# Side-chain replacements in a minibinder against a DUF2007 domain

The starting design was an 87-residue helical minibinder that rested its first two helices on a largely helical surface of its target, a DUF2007 domain-containing protein from unclassified Chloroflexota.

Target: MARDWVVVRVAPDQLIAEMWVDLLRQEGVPALIKPSDAVSFMGTSALSCRVLVPQERLEEAEALLADQFGDDEATAP

Starting design: MSRPSRGFYRWIAFLLRELKSEEEREVIAEGWYRIRRLAREFDEFIASLPEEDRERYEAIARGESRDREEDLRAGLRILRRFLEENQ

Predicted starting complex, target first:
Amino acid sequence: MARDWVVVRVAPDQLIAEMWVDLLRQEGVPALIKPSDAVSFMGTSALSCRVLVPQERLEEAEALLADQFGDDEATAP
Amino acid sequence: MSRPSRGFYRWIAFLLRELKSEEEREVIAEGWYRIRRLAREFDEFIASLPEEDRERYEAIARGESRDREEDLRAGLRILRRFLEENQ
Repeated sequence: MARDWVVVRVAPDQLIAEMWVDLLRQEGVPALIKPSDAVSFMGTSALSCRVLVPQERLEEAEALLADQFGDDEATAP
Repeated sequence: MSRPSRGFYRWIAFLLRELKSEEEREVIAEGWYRIRRLAREFDEFIASLPEEDRERYEAIARGESRDREEDLRAGLRILRRFLEENQ
């Protein structure tokens, strides 16, 4: 059955995305990096990267990232 | 192959939040890639630090930074020394 991949966080660049994916994979959570829609549209790699996990692992992935990297601060109140 | 400790990710995340220049970001990035390959060596390096430096690293690894600017400088010193010793 096809697996639903969902965004767990948006990284400001590839370095940070790779760190998040590295942590997730070490803890046994599958993870992927995809350029943001803006980066894909414009063809540049200087912009944010989306990190995706299987939908069923989303809560676990966010807890792992929050534990090591802090809560997602991309959104103010 | 050994894996980085849980505190390592907190520590590197702290440095990335507090960095003040592109040069510092480059040191952090190079350190991260090197430590991923040499995690055991990094753990041994941390264990060999003077007590004050080791305790500062461990406090940040627990999420307990007390002086952000001082902790950033100390963390960068650790990374630079590790990179020099583990070329």

The binder's nonpolar side chains met the target's Leu15, Met19 and Phe69, while its arginines paired with the target's Asp13, Asp22, Glu27 and Asp67. All structures and changes in binding were computed rather than measured. Each candidate was built on, and compared with, the best design so far, called the incumbent.

## 1. p.Arg25Tyr

Binder Arg25, in helix 2, formed a salt bridge with the target's loop residue Asp13. The replacement was expected to lower affinity sharply. The complex could not be modelled reliably, perhaps because neutral tyrosine cannot sustain that charge pair.

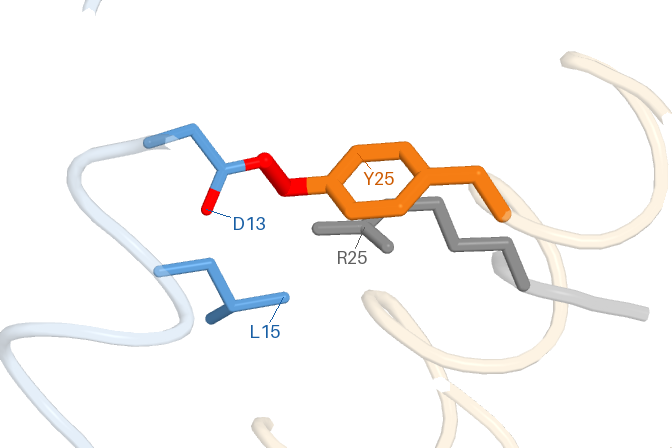
The p.Arg25Tyr site beside target Asp13 and Leu15, with the old side chain gray, the new one orange and target residues blue. These views use one predicted model apiece and draw its polar contacts as dashes; the text goes by what most predictions agree on, which may be fewer bonds.

## 2. p.Arg36Trp

Further along helix 2, binder Arg36 lay against target Asp22 in a salt bridge. In the prediction, tryptophan was a loss for binding. No dependable arrangement emerged; a bulky, uncharged ring probably made a poor partner for the carboxylate.

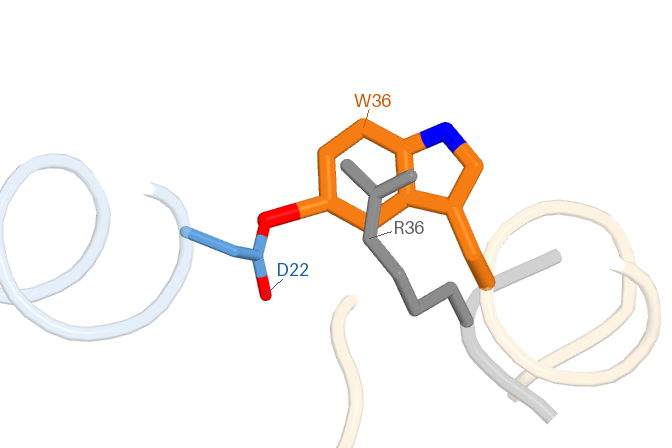
The p.Arg36Trp site with target Asp22.

## 3. p.Arg10Phe

Binder Arg10, in helix 1, held target Asp67 through a salt bridge and a hydrogen bond to its backbone. The phenylalanine variant was predicted to bind less tightly than the incumbent. The ring and binder Arg6 both leaned on target Gln68, which apparently did not repay the lost polar bonds.

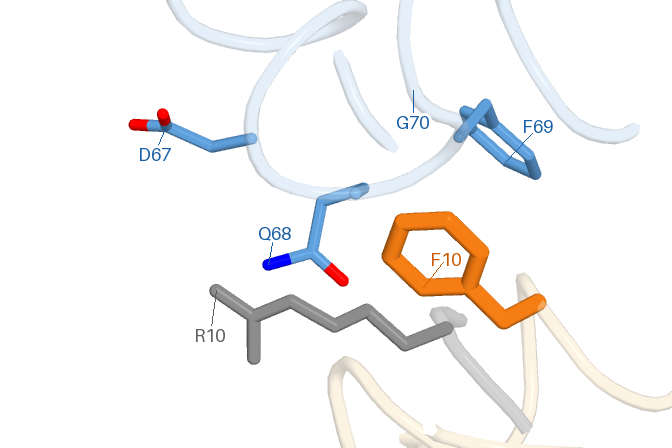
The p.Arg10Phe site with target Asp67, Gln68 and Phe69.

## 4. p.Ser2Pro

Binder Ser2, in the N-terminal loop, had no lasting contact with the target. Modelled engagement persisted essentially unchanged. Proline also stayed clear, and the salt bridge from binder Arg3 to target Glu27 lapsed without evident cost.

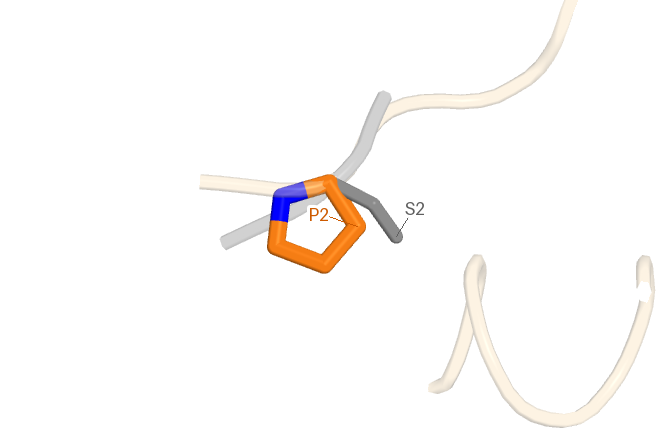
The p.Ser2Pro site, with no target residue near enough to draw.

## 5. p.Arg3Gln

In the incumbent, the binder's loop residue Arg3 paired with target Glu27. With glutamine, the predicted binding stood roughly level. Gln3 settled against target Gln26, to which the backbone of binder Pro4 now hydrogen-bonded, while binder Tyr9 lost its bond to target Asp22. These changes may have offset one another.

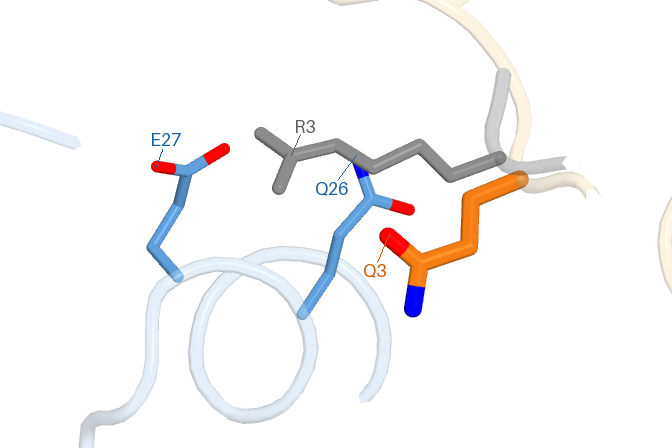
The p.Arg3Gln site with target Gln26 and Glu27.

## 6. p.Ile12Pro

Binder Ile12, in helix 1, made hydrophobic contact with target Met19. Proline was expected to lower affinity. The binder's placement became uncertain, plausibly because proline both shortened the side chain and interrupted the helix's hydrogen bonding.

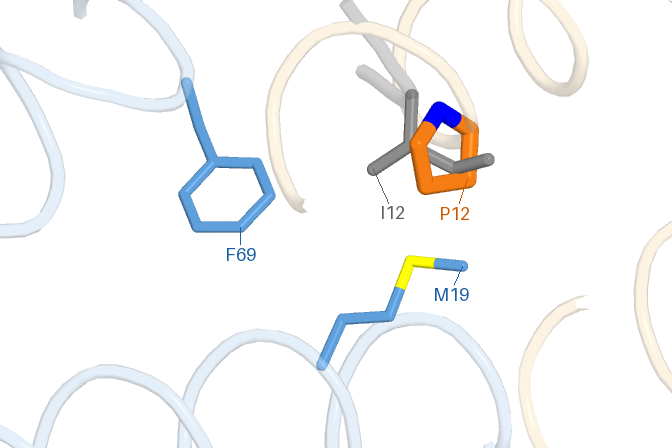
The p.Ile12Pro site with target Met19 and Phe69.

## 7. p.Glu84Ala

Binder Glu84, in helix 5, made no persistent target contact. By calculation, alanine made little difference to binding. It too remained outside the interface. Binder Arg6 gained a salt bridge to target Glu27, with no obvious link to the replacement.

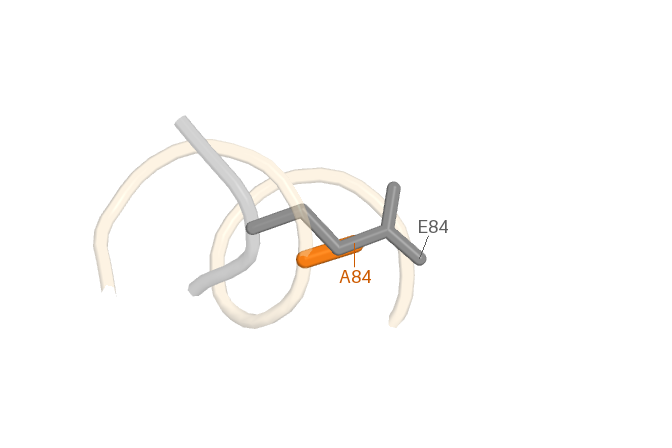
The p.Glu84Ala site, with no target residue in range.

## 8. p.Tyr9Leu

Binder Tyr9, in helix 1, hydrogen-bonded to target Asp22 and Gln26 and nestled against Leu23, Gln68 and Phe69. The leucine variant was predicted to bind less tightly than the incumbent. Its position on the target was unresolved, suggesting that hydrophobicity alone could not substitute for a ring bearing a hydroxyl.

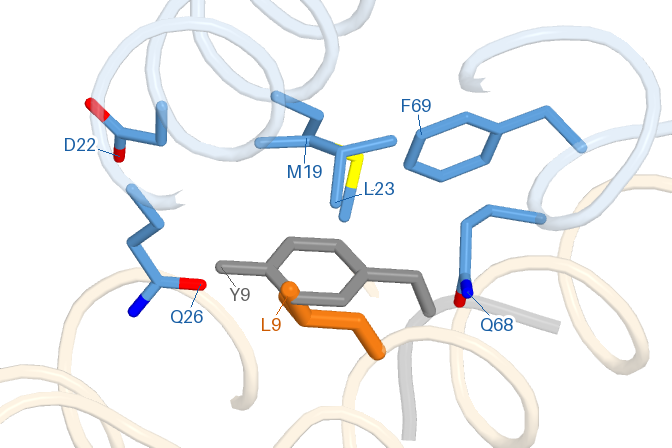
The p.Tyr9Leu site with target Asp22, Leu23, Gln26 and Phe69.

## 9. p.Arg3Thr

This candidate put a short polar residue in place of binder Arg3, the loop's link to target Glu27. Computed engagement stayed about the same. Thr3 and the binder's Pro4 backbone met target Gln26, and binder Arg6 took over Glu27, so the original bridge appeared dispensable.

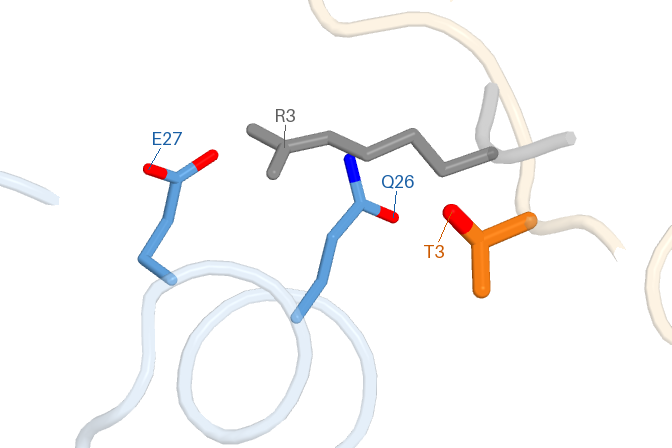
The p.Arg3Thr site with target Gln26 and Glu27.

## 10. p.Tyr9Gln

Binder Tyr9 combined hydrogen bonds to target Asp22 and Gln26 with packing around target Leu23 and Phe69. With glutamine, the design fell below the incumbent in predicted binding. No trustworthy complex was obtained. Glutamine can hydrogen-bond, but presumably lacked the broad, rigid face of a ring.

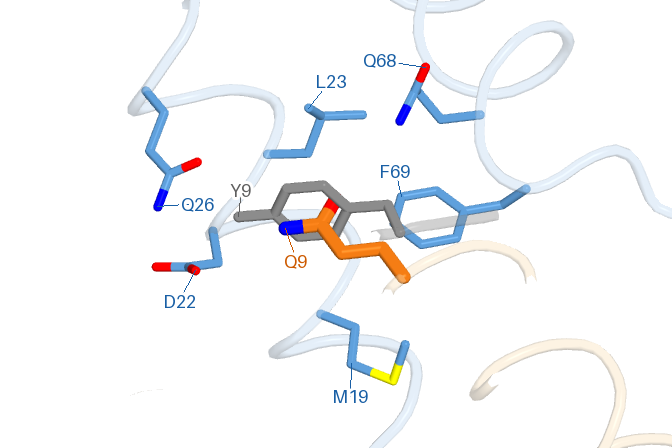
The p.Tyr9Gln site with target Asp22, Leu23, Gln26 and Phe69.

## 11. p.Arg10Lys

Lysine preserved the charge of binder Arg10, the partner of target Asp67. It was expected to leave affinity about intact. Residue 10 traded its Asp67 bonds for a backbone hydrogen bond with target Gln68, and binder Arg3 released target Glu27. Given the phenylalanine result, a flexible cation near this acidic edge seemed more important than a particular bridge.

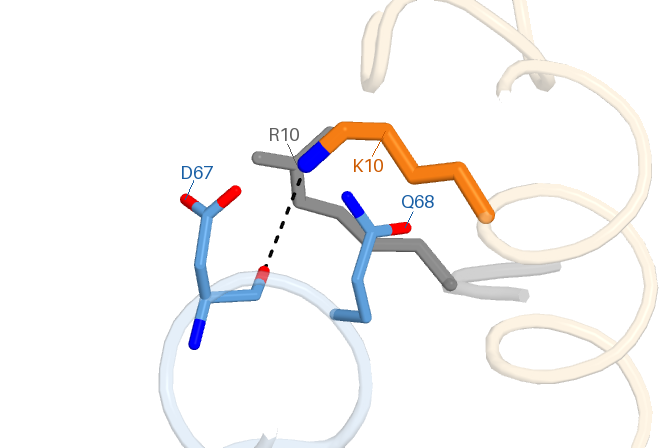
The p.Arg10Lys site with target Asp67 and Gln68.

## 12. p.Leu16Arg

Binder Leu16, in helix 1, touched target Met19. In the model, arginine was neither a gain nor a loss for binding. It bridged to target Asp13 and lay along target Leu15 and Ile16. Binder Arg6 displaced Arg3 at target Glu27 and Tyr9 at target Gln68, while binder Ala29 left target Leu15. The new charge pair may merely have balanced the lost packing.

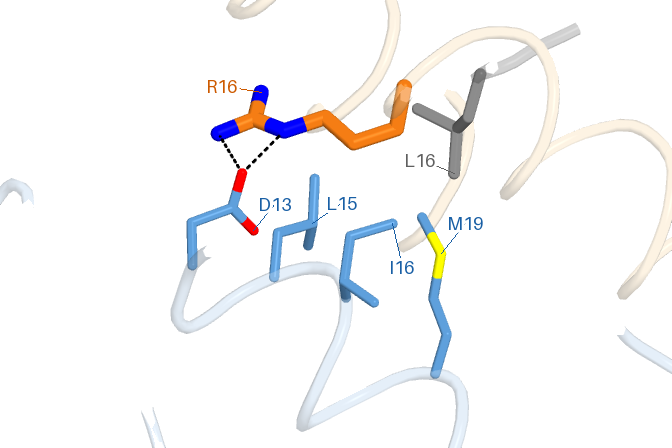
The p.Leu16Arg site with target Asp13, Leu15, Ile16 and Met19.

## 13. p.Trp32Phe

Binder Trp32, in helix 2, covered target Leu15, Met19 and Asp22. The phenylalanine variant was predicted to bind more tightly and became the incumbent. Phe32 kept Leu15 and Met19 and touched target Glu18 instead of Asp22. Binder Arg6 engaged target Glu27 and Gln68, while binder Arg3 and Tyr9 released target Glu27 and Leu23, respectively. The smaller ring may have let the helices seat more comfortably.

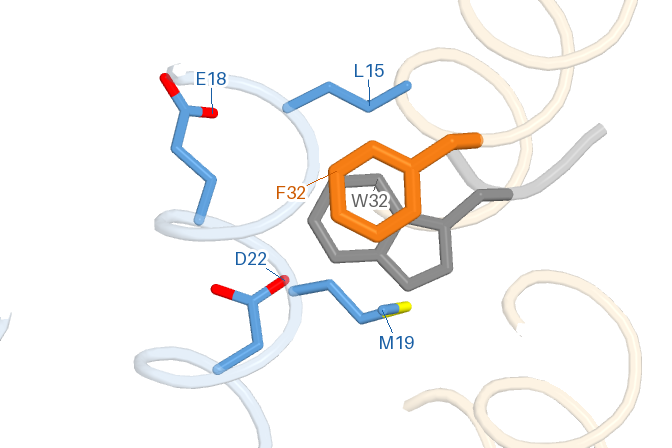
The p.Trp32Phe site with target Leu15, Glu18, Met19 and Asp22.

## 14. p.Arg25Tyr

In the Phe32 incumbent, binder Arg25 still formed its salt bridge with target Asp13. With tyrosine, modelled engagement waned, though less steeply than in candidate 1. Tyr25 hydrogen-bonded to Asp13, but a neutral donor was apparently an inadequate substitute for a positive charge.

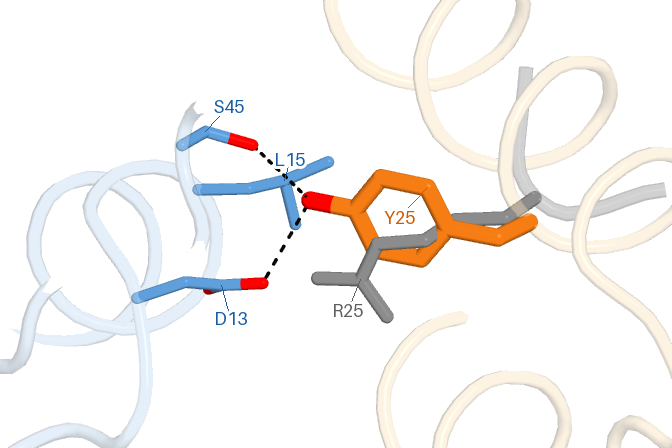
The p.Arg25Tyr site with target Asp13, Leu15 and Ser45.

## 15. p.Pro4Ile

Binder Pro4, in the N-terminal loop, only grazed target Gln26. With isoleucine, the design stood far above the incumbent in predicted binding and succeeded it, retaining Phe32.

The Ile4 backbone hydrogen-bonded to Gln26. Binder Arg3, Tyr9 and Phe32 regained target Glu27, Leu23 and Asp22, respectively, although binder Arg6 lost its backbone bond with target Gln68 and some packing on target Met19 and Leu15 disappeared. Removing proline's constraint may have helped the loop settle. Pro4 had also bonded to Gln26 in candidates 5 and 9 without net benefit, so that bond alone hardly explained the gain.

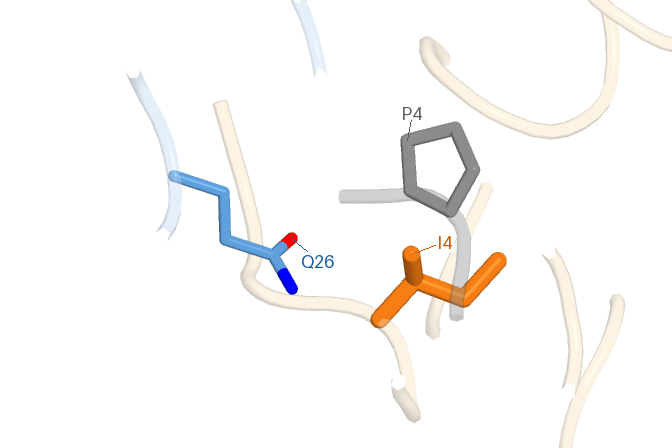
The p.Pro4Ile site with target Gln26.

## 16. p.Tyr33Pro

Binder Tyr33, in helix 2, rested on target Leu15 and Glu18 and hydrogen-bonded to the latter. Proline was expected to leave affinity roughly intact. Pro33 made no sustained target contact, and the contacts did not explain why both this loss and a helical proline were tolerated.

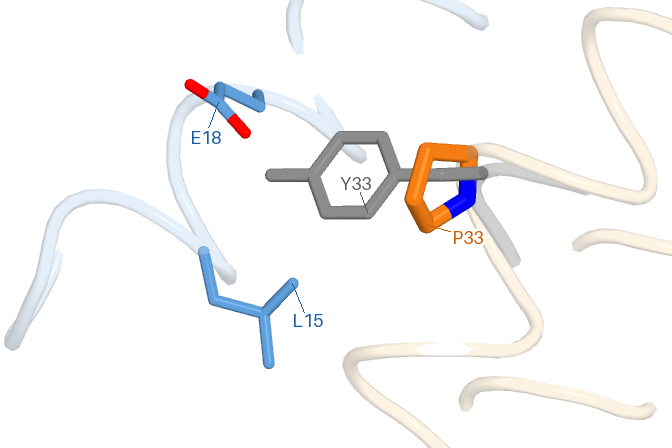
The p.Tyr33Pro site with target Leu15 and Glu18.

## 17. p.Tyr9His

Binder Tyr9 now hydrogen-bonded to target Asp22 and also contacted Leu23, Gln68 and Phe69. By prediction, histidine was about neutral for binding. His9 kept these partners and added a hydrogen bond to the Leu23 backbone. Binder Arg10 gained a backbone bond with target Gln68, while binder Arg6 lost packing. A polar aromatic ring seemed able to fill both of tyrosine's roles.

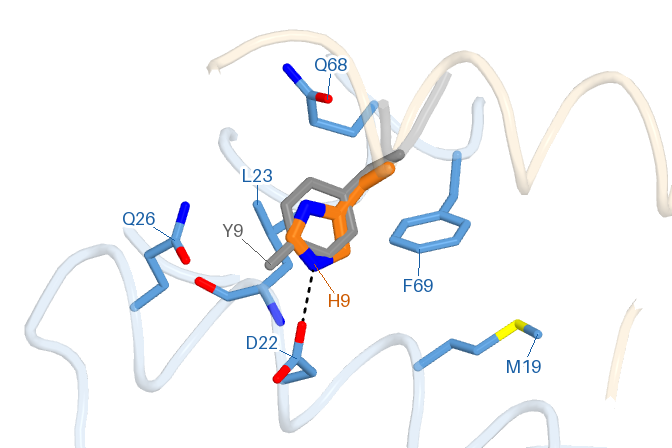
The p.Tyr9His site with target Asp22, Leu23, Gln68 and Phe69.

## 18. p.Tyr9Leu

Leucine was tried in the Ile4, Phe32 incumbent, where binder Tyr9 bonded to target Asp22 beside Leu23, Gln68 and Phe69. This variant was predicted to bind far less tightly. Leu9 still touched Asp22, Leu23 and Phe69 but lost the hydrogen bond and Gln68. Binder Arg3 left target Glu27, and binder Phe32 left Asp22. New contacts from binder Ile4, Arg10 and Leu16 apparently could not make up for the missing polar ring.

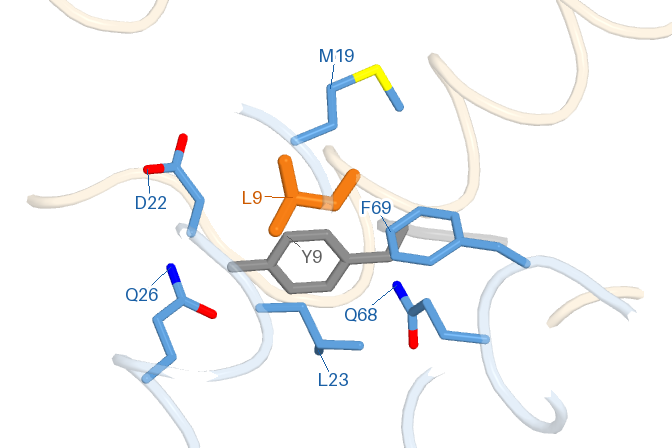
The p.Tyr9Leu site with target Asp22, Leu23, Gln68 and Phe69.

## What the target asked of a binder

The best design carried p.Pro4Ile+p.Trp32Phe. Its interface was modelled with confidence, and its predicted binding far exceeded that of the starting design.

Final design: MSRISRGFYRWIAFLLRELKSEEEREVIAEGFYRIRRLAREFDEFIASLPEEDRERYEAIARGESRDREEDLRAGLRILRRFLEENQ

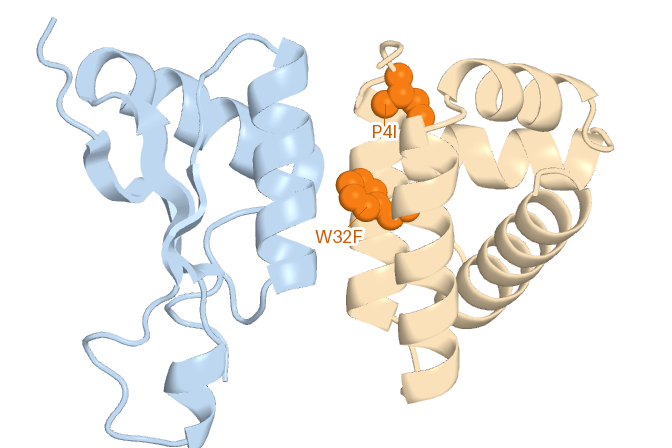
The final complex, with the target pale blue, the binder pale orange and the side chains changed from the start shown as orange spheres.

At the centre, the predictions favored an aromatic hydrogen-bond donor, tyrosine or histidine, at binder position 9, between target Asp22, Leu23 and Phe69. Near target Met19, they favored phenylalanine over tryptophan at binder position 32 and isoleucine over proline at 12. In the binder's loop, isoleucine was strongly preferred to proline at position 4, beside target Gln26.

Around this centre, they favored positive charge facing the target's acids: binder Arg25 at Asp13, Arg36 at Asp22, and arginine or lysine at position 10 near Asp67. Binder positions 2, 3, 16, 33 and 84 tolerated the replacements tried. On these predictions, the changes to avoid were aromatic residues in place of those cations, leucine or glutamine at position 9, and proline at position 12.